Target, a glycosyltransferase involved in cell wall biosynthesis from Microbacterium endophyticum (possibly a single domain of it): MSYLQALSAGVPTIALEGNAVADDVAAHETGVVVSDLAQVNDWLSREDEVQHWGAHARQRFEHAFSKEAWLLRITQVYKELVP

Starting nanobody: QVQLQESGGGLVQAGGSLTLSCAVSGLTFEIRRMGWFRQAPGKEREFVAAINSLSGRTYYTDSVKGRFTISRDNAKNTVFLQMNSLKPEDTAVYYCAASTRVLTILYYDEEQYGYWGQGTQVTVSS

Folding the sequences together gives this model.
């Protein structure tokens, strides 16, 4: 499942250090960033953390990558071109 | 490289407050996490608080929750530890620490921090 697909579904992302999405995951709390996949097991059992990450994943998608966010960005570009 | 310098330590009466500061210099945009640790005489250095530099999320050891607040001022490249309701048990050398690793776990583990200040003494008298 791609990062964007996980965000749109409100699914937390598990990212390894050095992964291209790791900074975004950390900055927006859309999941967890680990150095080894074995580190994930204790965190996946924490329902409050998983719910937190899932909600942030959905929020990240809606603000940055949704059709509505795309339309807002395009509208802003047109506003900057019109005196 | 990242350089850290603590300040704000001192002698304070129990129940009092102090604010510790950590001035951060060098490649500050590479920092992903900042933390405070403390070491009392004859004891192992222990985790106090951490802040994720990207999200701003904070973490605390149980004994300081509700009394200590970690925060960051990105404009001044400074991290703070506000310490309220101080107890004699809070007496220690306090160290600022930083990590360039993007990990969102193990925030309490000092081995995950690659940069350290020299420490500032906090003494809480009864």
């Amino acid at each position: 499942m791609s990062y964007l697909q996980a965000l749109s579904a409100g699914v937390p992302t598990i990212a390894l250090e050095g992964n291209a999405v790791a900074d975004d995951v950390a900055a927006h709390e859309t999941g967890v960033v680990v150095s080894d996949l074995a580190q994930v097991n204790d965190w996946l059992s924490r329902e409050d953390e998983v719910q937190h990450w899932g909600a942030h994943a959905r929020q990240r998608f809606e603000h940055a990558f949704s059709k509505e966010a795309w339309l807002l960005r395009i509208t802003q570009v047109y506003k900057e071109l019109v005196p | 490289q990242v350089q850290l310098q603590e300040s704000g330590g001192g002698l304070v009466q129990a129940g009092g407050s102090l604010t510790l500061s950590c001035a951060v210099s060098g490649l500050t945009f590479e920092i992903r996490r900042m933390g405070w640790f403390r070491q009392a005489p004859g004891k192992e250095r222990e985790f106090v608080a951490a802040i994720n530099s990207l999200s701003g999320r904070t973490y605390y050891t149980d004994s300081v929750k509700g009394r200590f607040t970690i925060s960051r001022d990105n404009a001044k490249n400074t991290v703070f530890l506000q310490m309220n309701s101080l107890k004699p048990e809070d007496t220690a050398v306090y160290y600022c620490a930083a990590s360039t690793r993007v990990l969102t776990i193990l925030y309490y583990d000092e081995e995950q921090y690659g940069y350290w200040g020299q420490g500032t003494q906090v003494t809480v008298s009864s």

The site centred on a target strand, Gly31 to Val34, flanked by helices bearing Ala22, Ala26 and Ala27 on one side and Gln39 and Trp43 on the other. Around this largely nonpolar surface lay the acidic Glu17, Asp23, Glu29 and Glu49. The starting nanobody laid CDR3 along the strand and CDR2 against the alanines, with arginines reaching the acids. Residues are numbered sequentially along each chain, with no antibody scheme. All structures and binding outcomes here were predicted by computer, and none was measured.

The first candidate, Leu54His/Thr104Asp, gave a predicted loss against the starting sequence. Leu54 in CDR2 had rested on the target's Asp23, Ala26 and Ala27, while Thr104 in CDR3 had touched Ala26 and hydrogen bonded to the backbone of Val33. The mutant could not be placed reliably, so its contacts are unknown, but both mutations brought polar groups to a surface that probably compensates them poorly.

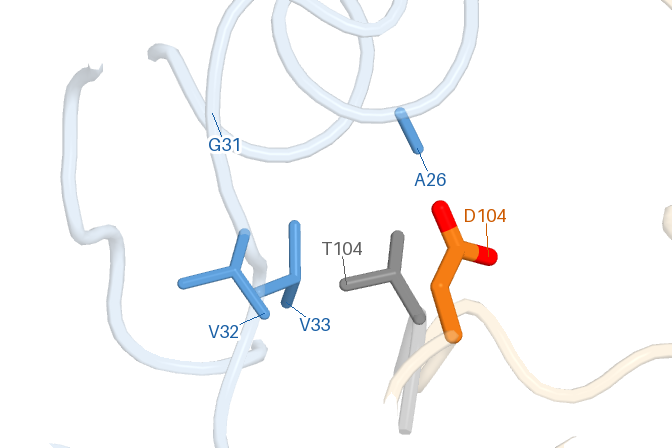
Thr104Asp beside the target's Ala26, Gly31, Val32 and Val33, with the old side chain gray, the new one orange and target residues blue. These views use one predicted model apiece and draw its polar contacts as dashes; the description keeps to bonds found in a majority of the models.

Arg57Lys/Leu103Glu also scored below the parent sequence, and no dependable complex emerged. Arg57 in CDR2 had formed salt bridges with the target's Glu29 and Glu49, a span that the shorter lysine might struggle to cover. Leu103 in CDR3 had lain against Glu17, Val34 and Ser35, where a glutamate would face a like charge.

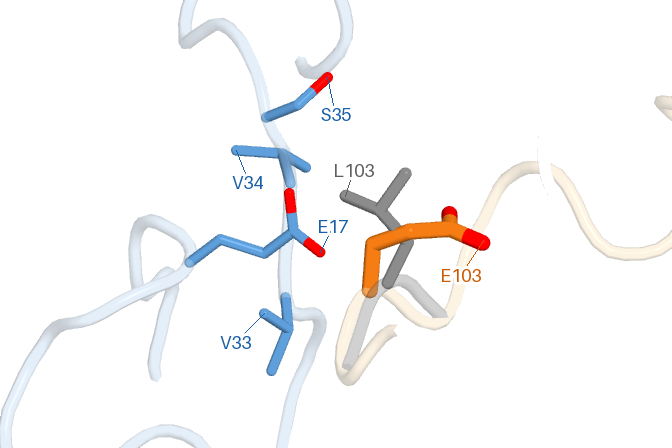
Leu103Glu with the target's Glu17, Val33, Val34 and Ser35.

Leu103Tyr/Tyr107Phe was expected to be a weaker binder. Tyr107, further along CDR3, had made no consistent contact, so suspicion fell on the rigid ring replacing Leu103 beside the target's Val34. With the binding mode unresolved, that remained an inference.

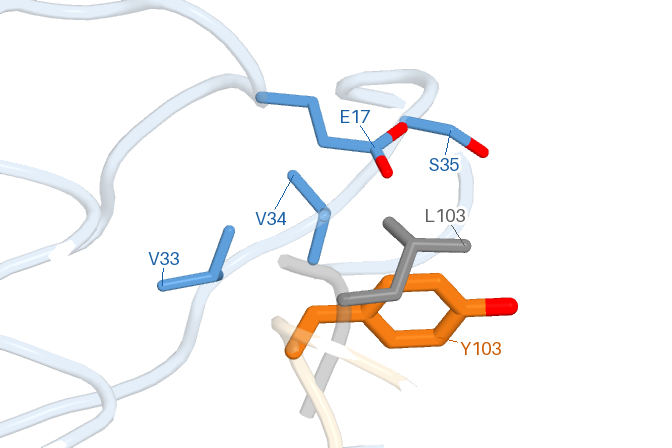
Leu103Tyr with the target's Glu17, Val33, Val34 and Ser35.

Thr104Asp/Ile105Ala brought a predicted loss. Ile105 in CDR3 had covered the target's Val34, Gln39 and Trp43, most of which a methyl group would leave bare, and the aspartate again put a charge by the strand. Either could explain why the nanobody found no settled position.

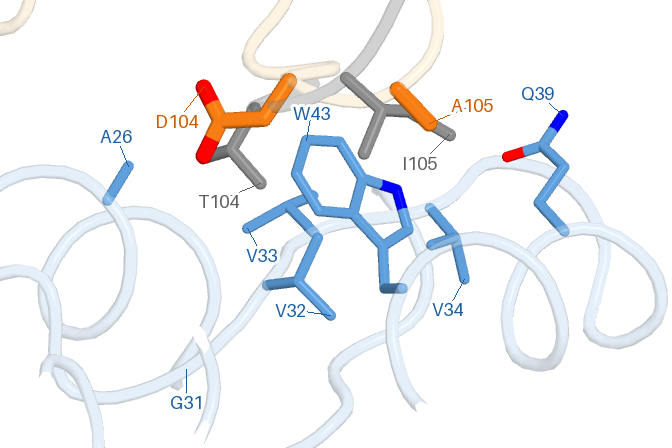
Ile105Ala and Thr104Asp with the target's Ala26, Gly31 to Val34, Gln39 and Trp43.

Phe29Asp/Gln112Val scored above the starting design and became the parent sequence. Neither the nanobody's position 29 in CDR1 nor 112 in CDR3 held a steady contact with the target before or after. The contacts did not explain the gain, although an effect on loop conformation is conceivable.

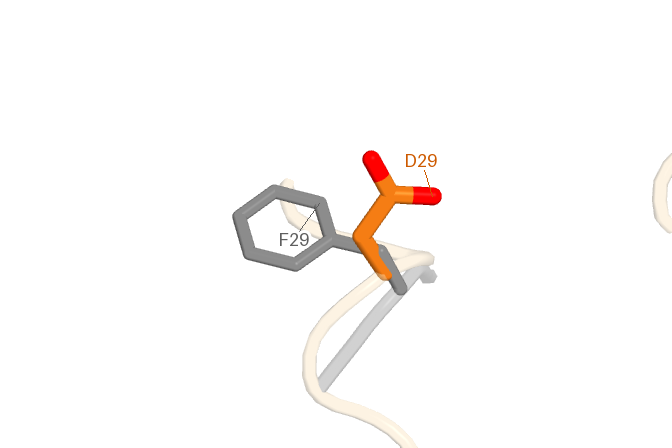
Phe29Asp in the nanobody, with no target residue near enough to draw.

For Ser55Arg/Val102Ile the prediction was a large loss. Ser55 in CDR2 had sat against the target's Ala27 and Glu29, and Val102 in CDR3 against Glu17, Ala22 and Asp23. Both replacements were bigger, which suggested crowding even though arginine complements the nearby acids, but the modelled complex was too uncertain to show it.

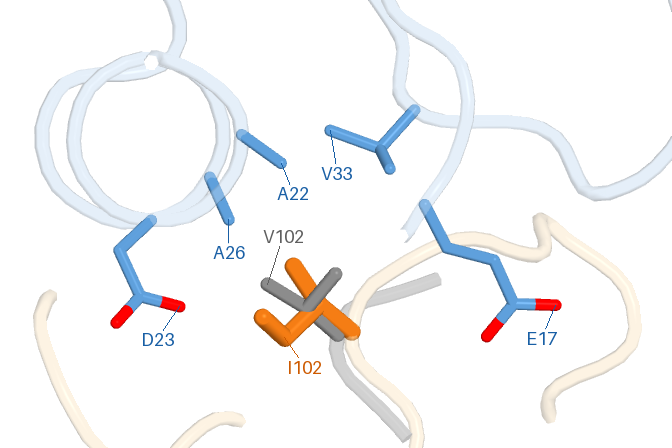
Val102Ile laid onto the earlier design's pose, with the target's Glu17, Ala22, Asp23, Ala26 and Val33.

Arg57Lys/Arg101Lys was expected to be a much weaker binder. In the parent, Arg57 touched the target's Glu29 and paired with Glu49, while Arg101 in CDR3 paired with Glu17. Both charges survived, yet the candidate had no trustworthy placement. Arginine's reach and its flat guanidinium group, which can offer a carboxylate two hydrogen bonds, probably mattered at one or both positions.

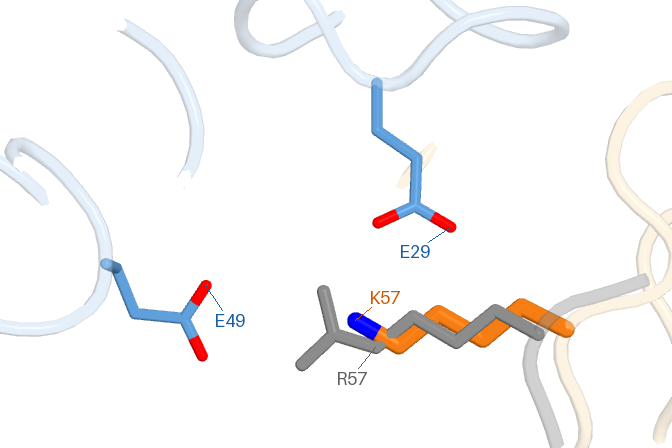
Arg57Lys with the target's Glu29 and Glu49.

Arg101Asp/Thr104Asp scored far below the parent, with its position on the target undetermined. The first mutation put an acid where Arg101 had bridged to the target's Glu17, and the second put another where Thr104 had met Ala26 and Val33. Repulsion from an already acidic site was a plausible cause.

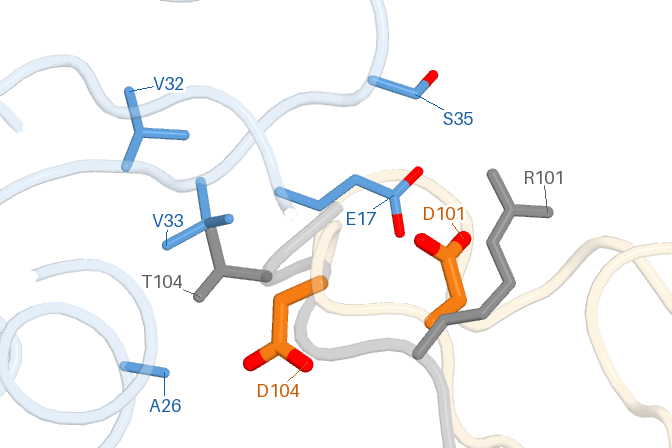
Thr104Asp and Arg101Asp laid onto the earlier design's pose, with the target's Glu17, Ala26, Val32, Val33 and Ser35.

A large predicted loss followed Leu103Trp/Thr104Phe. No clear binding mode remained, but the old residues had lain close along the target's Val33 and Val34. Two bulky rings could well have held CDR3 too far off for the backbone hydrogen bond at position 104.

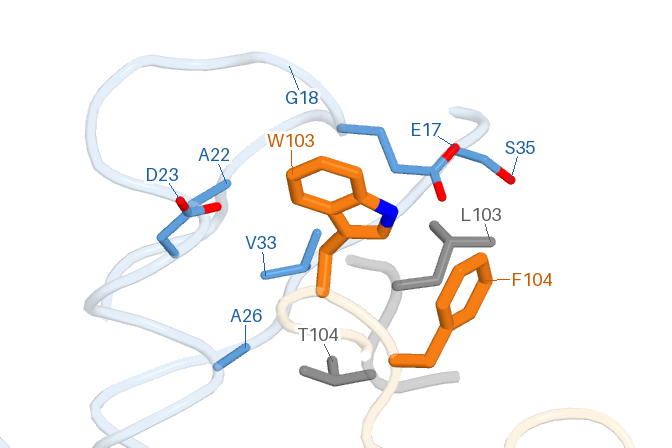
Leu103Trp and Thr104Phe with the target's Glu17, Gly18, Ala22, Asp23, Ala26, Val33 and Ser35.

Leu103Ala/Leu106Phe was also expected to be a far weaker binder, and its contacts could not be established. Alanine would give up most of the surface Leu103 had presented to the target's Glu17, Val34 and Ser35. Leu106 in CDR3 had only grazed Gln39, and a phenyl ring offered that polar neighbour no conventional hydrogen bond.

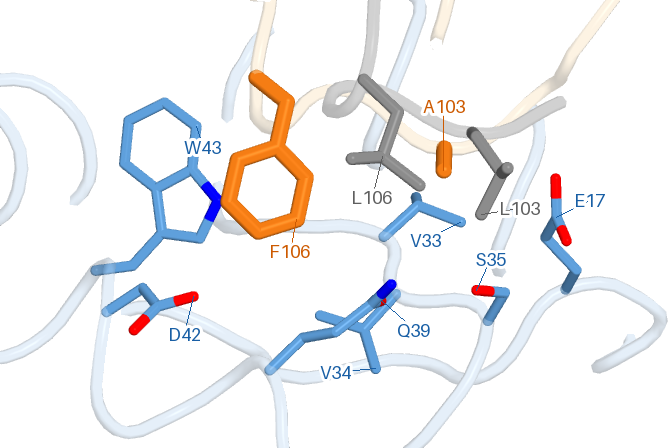
Leu103Ala and Leu106Phe with the target's Glu17, Val33, Val34, Ser35, Gln39, Asp42 and Trp43.

Leu106Gln/Tyr107Phe produced a predicted gain and was carried forward. Where leucine had hardly engaged the target, Gln106 hydrogen bonded to both the backbone and side chain of Ser35 and lay against Gln39. Phe107 met Trp43, which the tyrosine had not steadily done. The loop's other contacts shifted too: Ile105 traded Gln39 for Val32 and Trp53, Leu103 reached Val33, and Val102 left Glu17. An amide at the polar edge and a plain ring by the tryptophan both made chemical sense, though their shares could not be separated. Since Tyr107Phe appeared here too, Leu103Tyr looked the likelier cause of that earlier pair's loss.

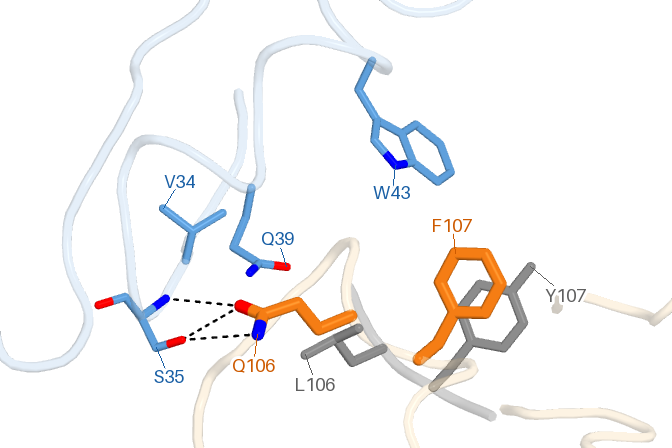
Leu106Gln and Tyr107Phe with the target's Val34, Ser35, Gln39 and Trp43.

Arg57Lys/Ile105Val scored well below this new parent and could not be positioned with confidence. Ile105 by then occupied a hydrophobic pocket made of the target's Val32, Val34, Val40, Trp43 and Trp53, which valine, one carbon shorter, might underfill. The lysine also put the salt bridges to Glu29 and Glu49 at risk, so the blame could not be assigned.

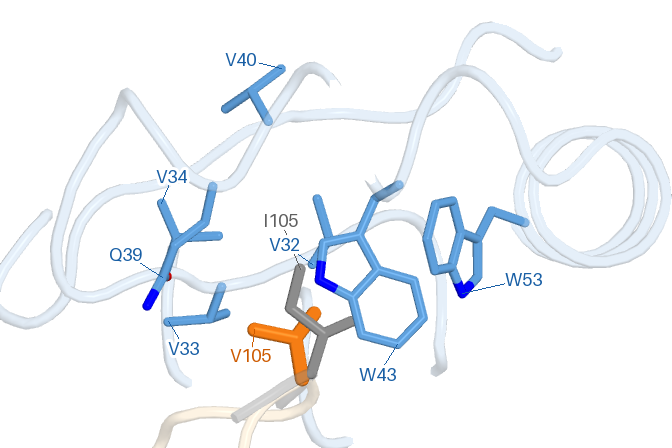
Ile105Val with the target's Val32, Val33, Val34, Gln39, Val40, Trp43 and Trp53.

Arg57Lys/Val102Leu gave a large predicted loss. Here the contacts could be read: Lys57 still touched the target's Glu29 but had lost both salt bridges. Leu102 added Asp23 and Ala26 to the valine's contact with Ala22. Either that extra contact was too little to offset the missing ion pairs, or the larger side chain was itself a strain.

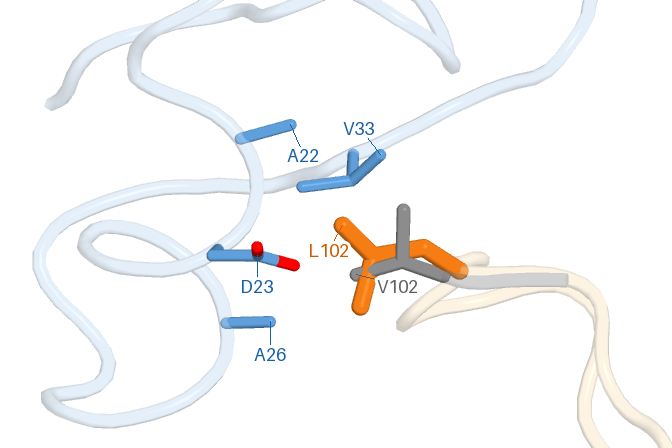
Val102Leu with the target's Ala22, Asp23, Ala26 and Val33.

Arg33Leu/Asn52Leu was expected to be a stronger binder and became the parent sequence. The nanobody's Arg33 in CDR1 had no stable target contact, Asn52 in CDR2 only brushed Ala26, and neither leucine engaged the target consistently. Leu103 even lost its contact with the target's Val33. The interface offered no explanation, though the leucines may have helped support the loops.

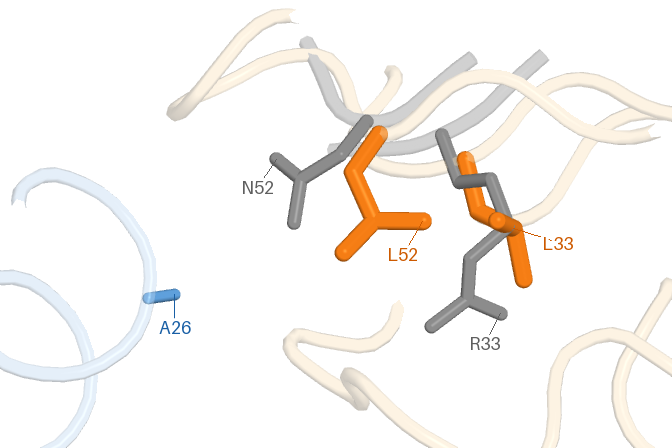
Asn52Leu and Arg33Leu in the nanobody, with the target's Ala26.

Ser55Asn/Arg101Lys scored far below that parent. Asn55 exchanged the serine's contact with the target's Glu29 for one with Ala27 and for hydrogen bonds to the backbone of Ala26 and Ala27. Lys101 stayed beside Glu17 without the salt bridge. Elsewhere the nanobody's Arg32 paired with Asp23 and Leu52 reached Ala26, but Leu54 lost Ala26 and Phe107 lost Trp43. The new polar contacts apparently did not make up for the broken ion pair and disturbed packing.

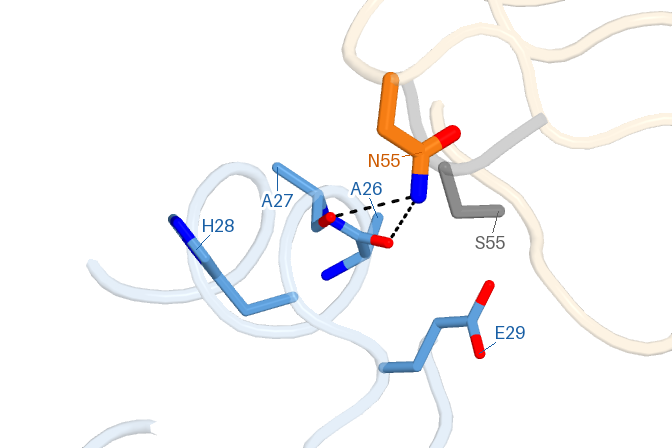
Ser55Asn with the target's Ala26, Ala27, His28 and Glu29.

Tyr59Phe/Leu103Met came with a predicted loss. Tyr59 in CDR2 had leaned on the target's Trp43, and phenylalanine did not hold that contact. Met103 kept the leucine's partners, Glu17, Val34 and Ser35, while the nanobody's Arg32 gained a salt bridge to Asp23 and Ser55 reached Ala27. The lost tryptophan contact was the visible cost, but methionine's flexibility may have contributed.

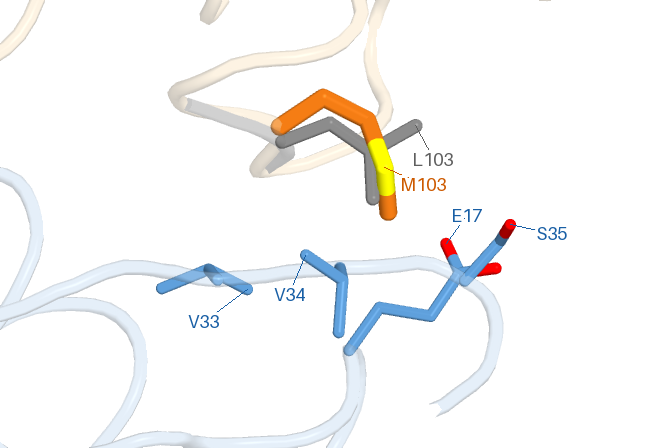
Leu103Met with the target's Glu17, Val33, Val34 and Ser35.

The best design overall therefore carried Phe29Asp/Arg33Leu/Asn52Leu/Leu106Gln/Tyr107Phe/Gln112Val. It was expected to be a much stronger binder than the start, although its modelled interface was only moderately confident.

Final sequence: QVQLQESGGGLVQAGGSLTLSCAVSGLTDEIRLMGWFRQAPGKEREFVAAILSLSGRTYYTDSVKGRFTISRDNAKNTVFLQMNSLKPEDTAVYYCAASTRVLTIQFYDEEVYGYWGQGTQVTVSS

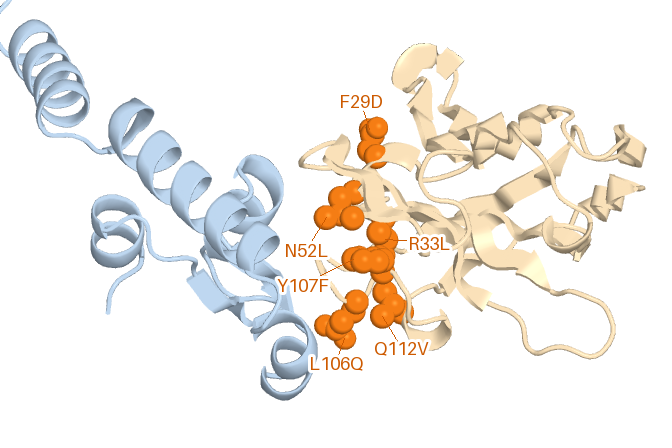
The final complex, with the target pale blue, the nanobody pale orange and side chains that differ from the start as orange spheres.

For this target, the predictions favor a CDR3 lying close along the strand, with compact, uncharged side chains at its centre: Val102 on the target's Ala22, Leu103 by Val34, Thr104 hydrogen bonded to Val33, and Ile105 in the pocket lined by Trp43 and Trp53. They favor an amide at 106 for Ser35, and the aromatic Phe107 and Tyr59 against Trp43. In CDR2, Leu54 covers the alanines beside a small Ser55. At the rim, they favor arginine at 57 for the target's Glu29 and Glu49, and at 101 for Glu17.

They disfavor lysine in place of those arginines, acids at 101, 103 or 104, rings at 103 or 104, larger residues at 55 or 102, and smaller ones at 103 or 105. Every mutation was tested in a pair, so these preferences are inferred, and the predicted gains from positions outside the interface remain unexplained.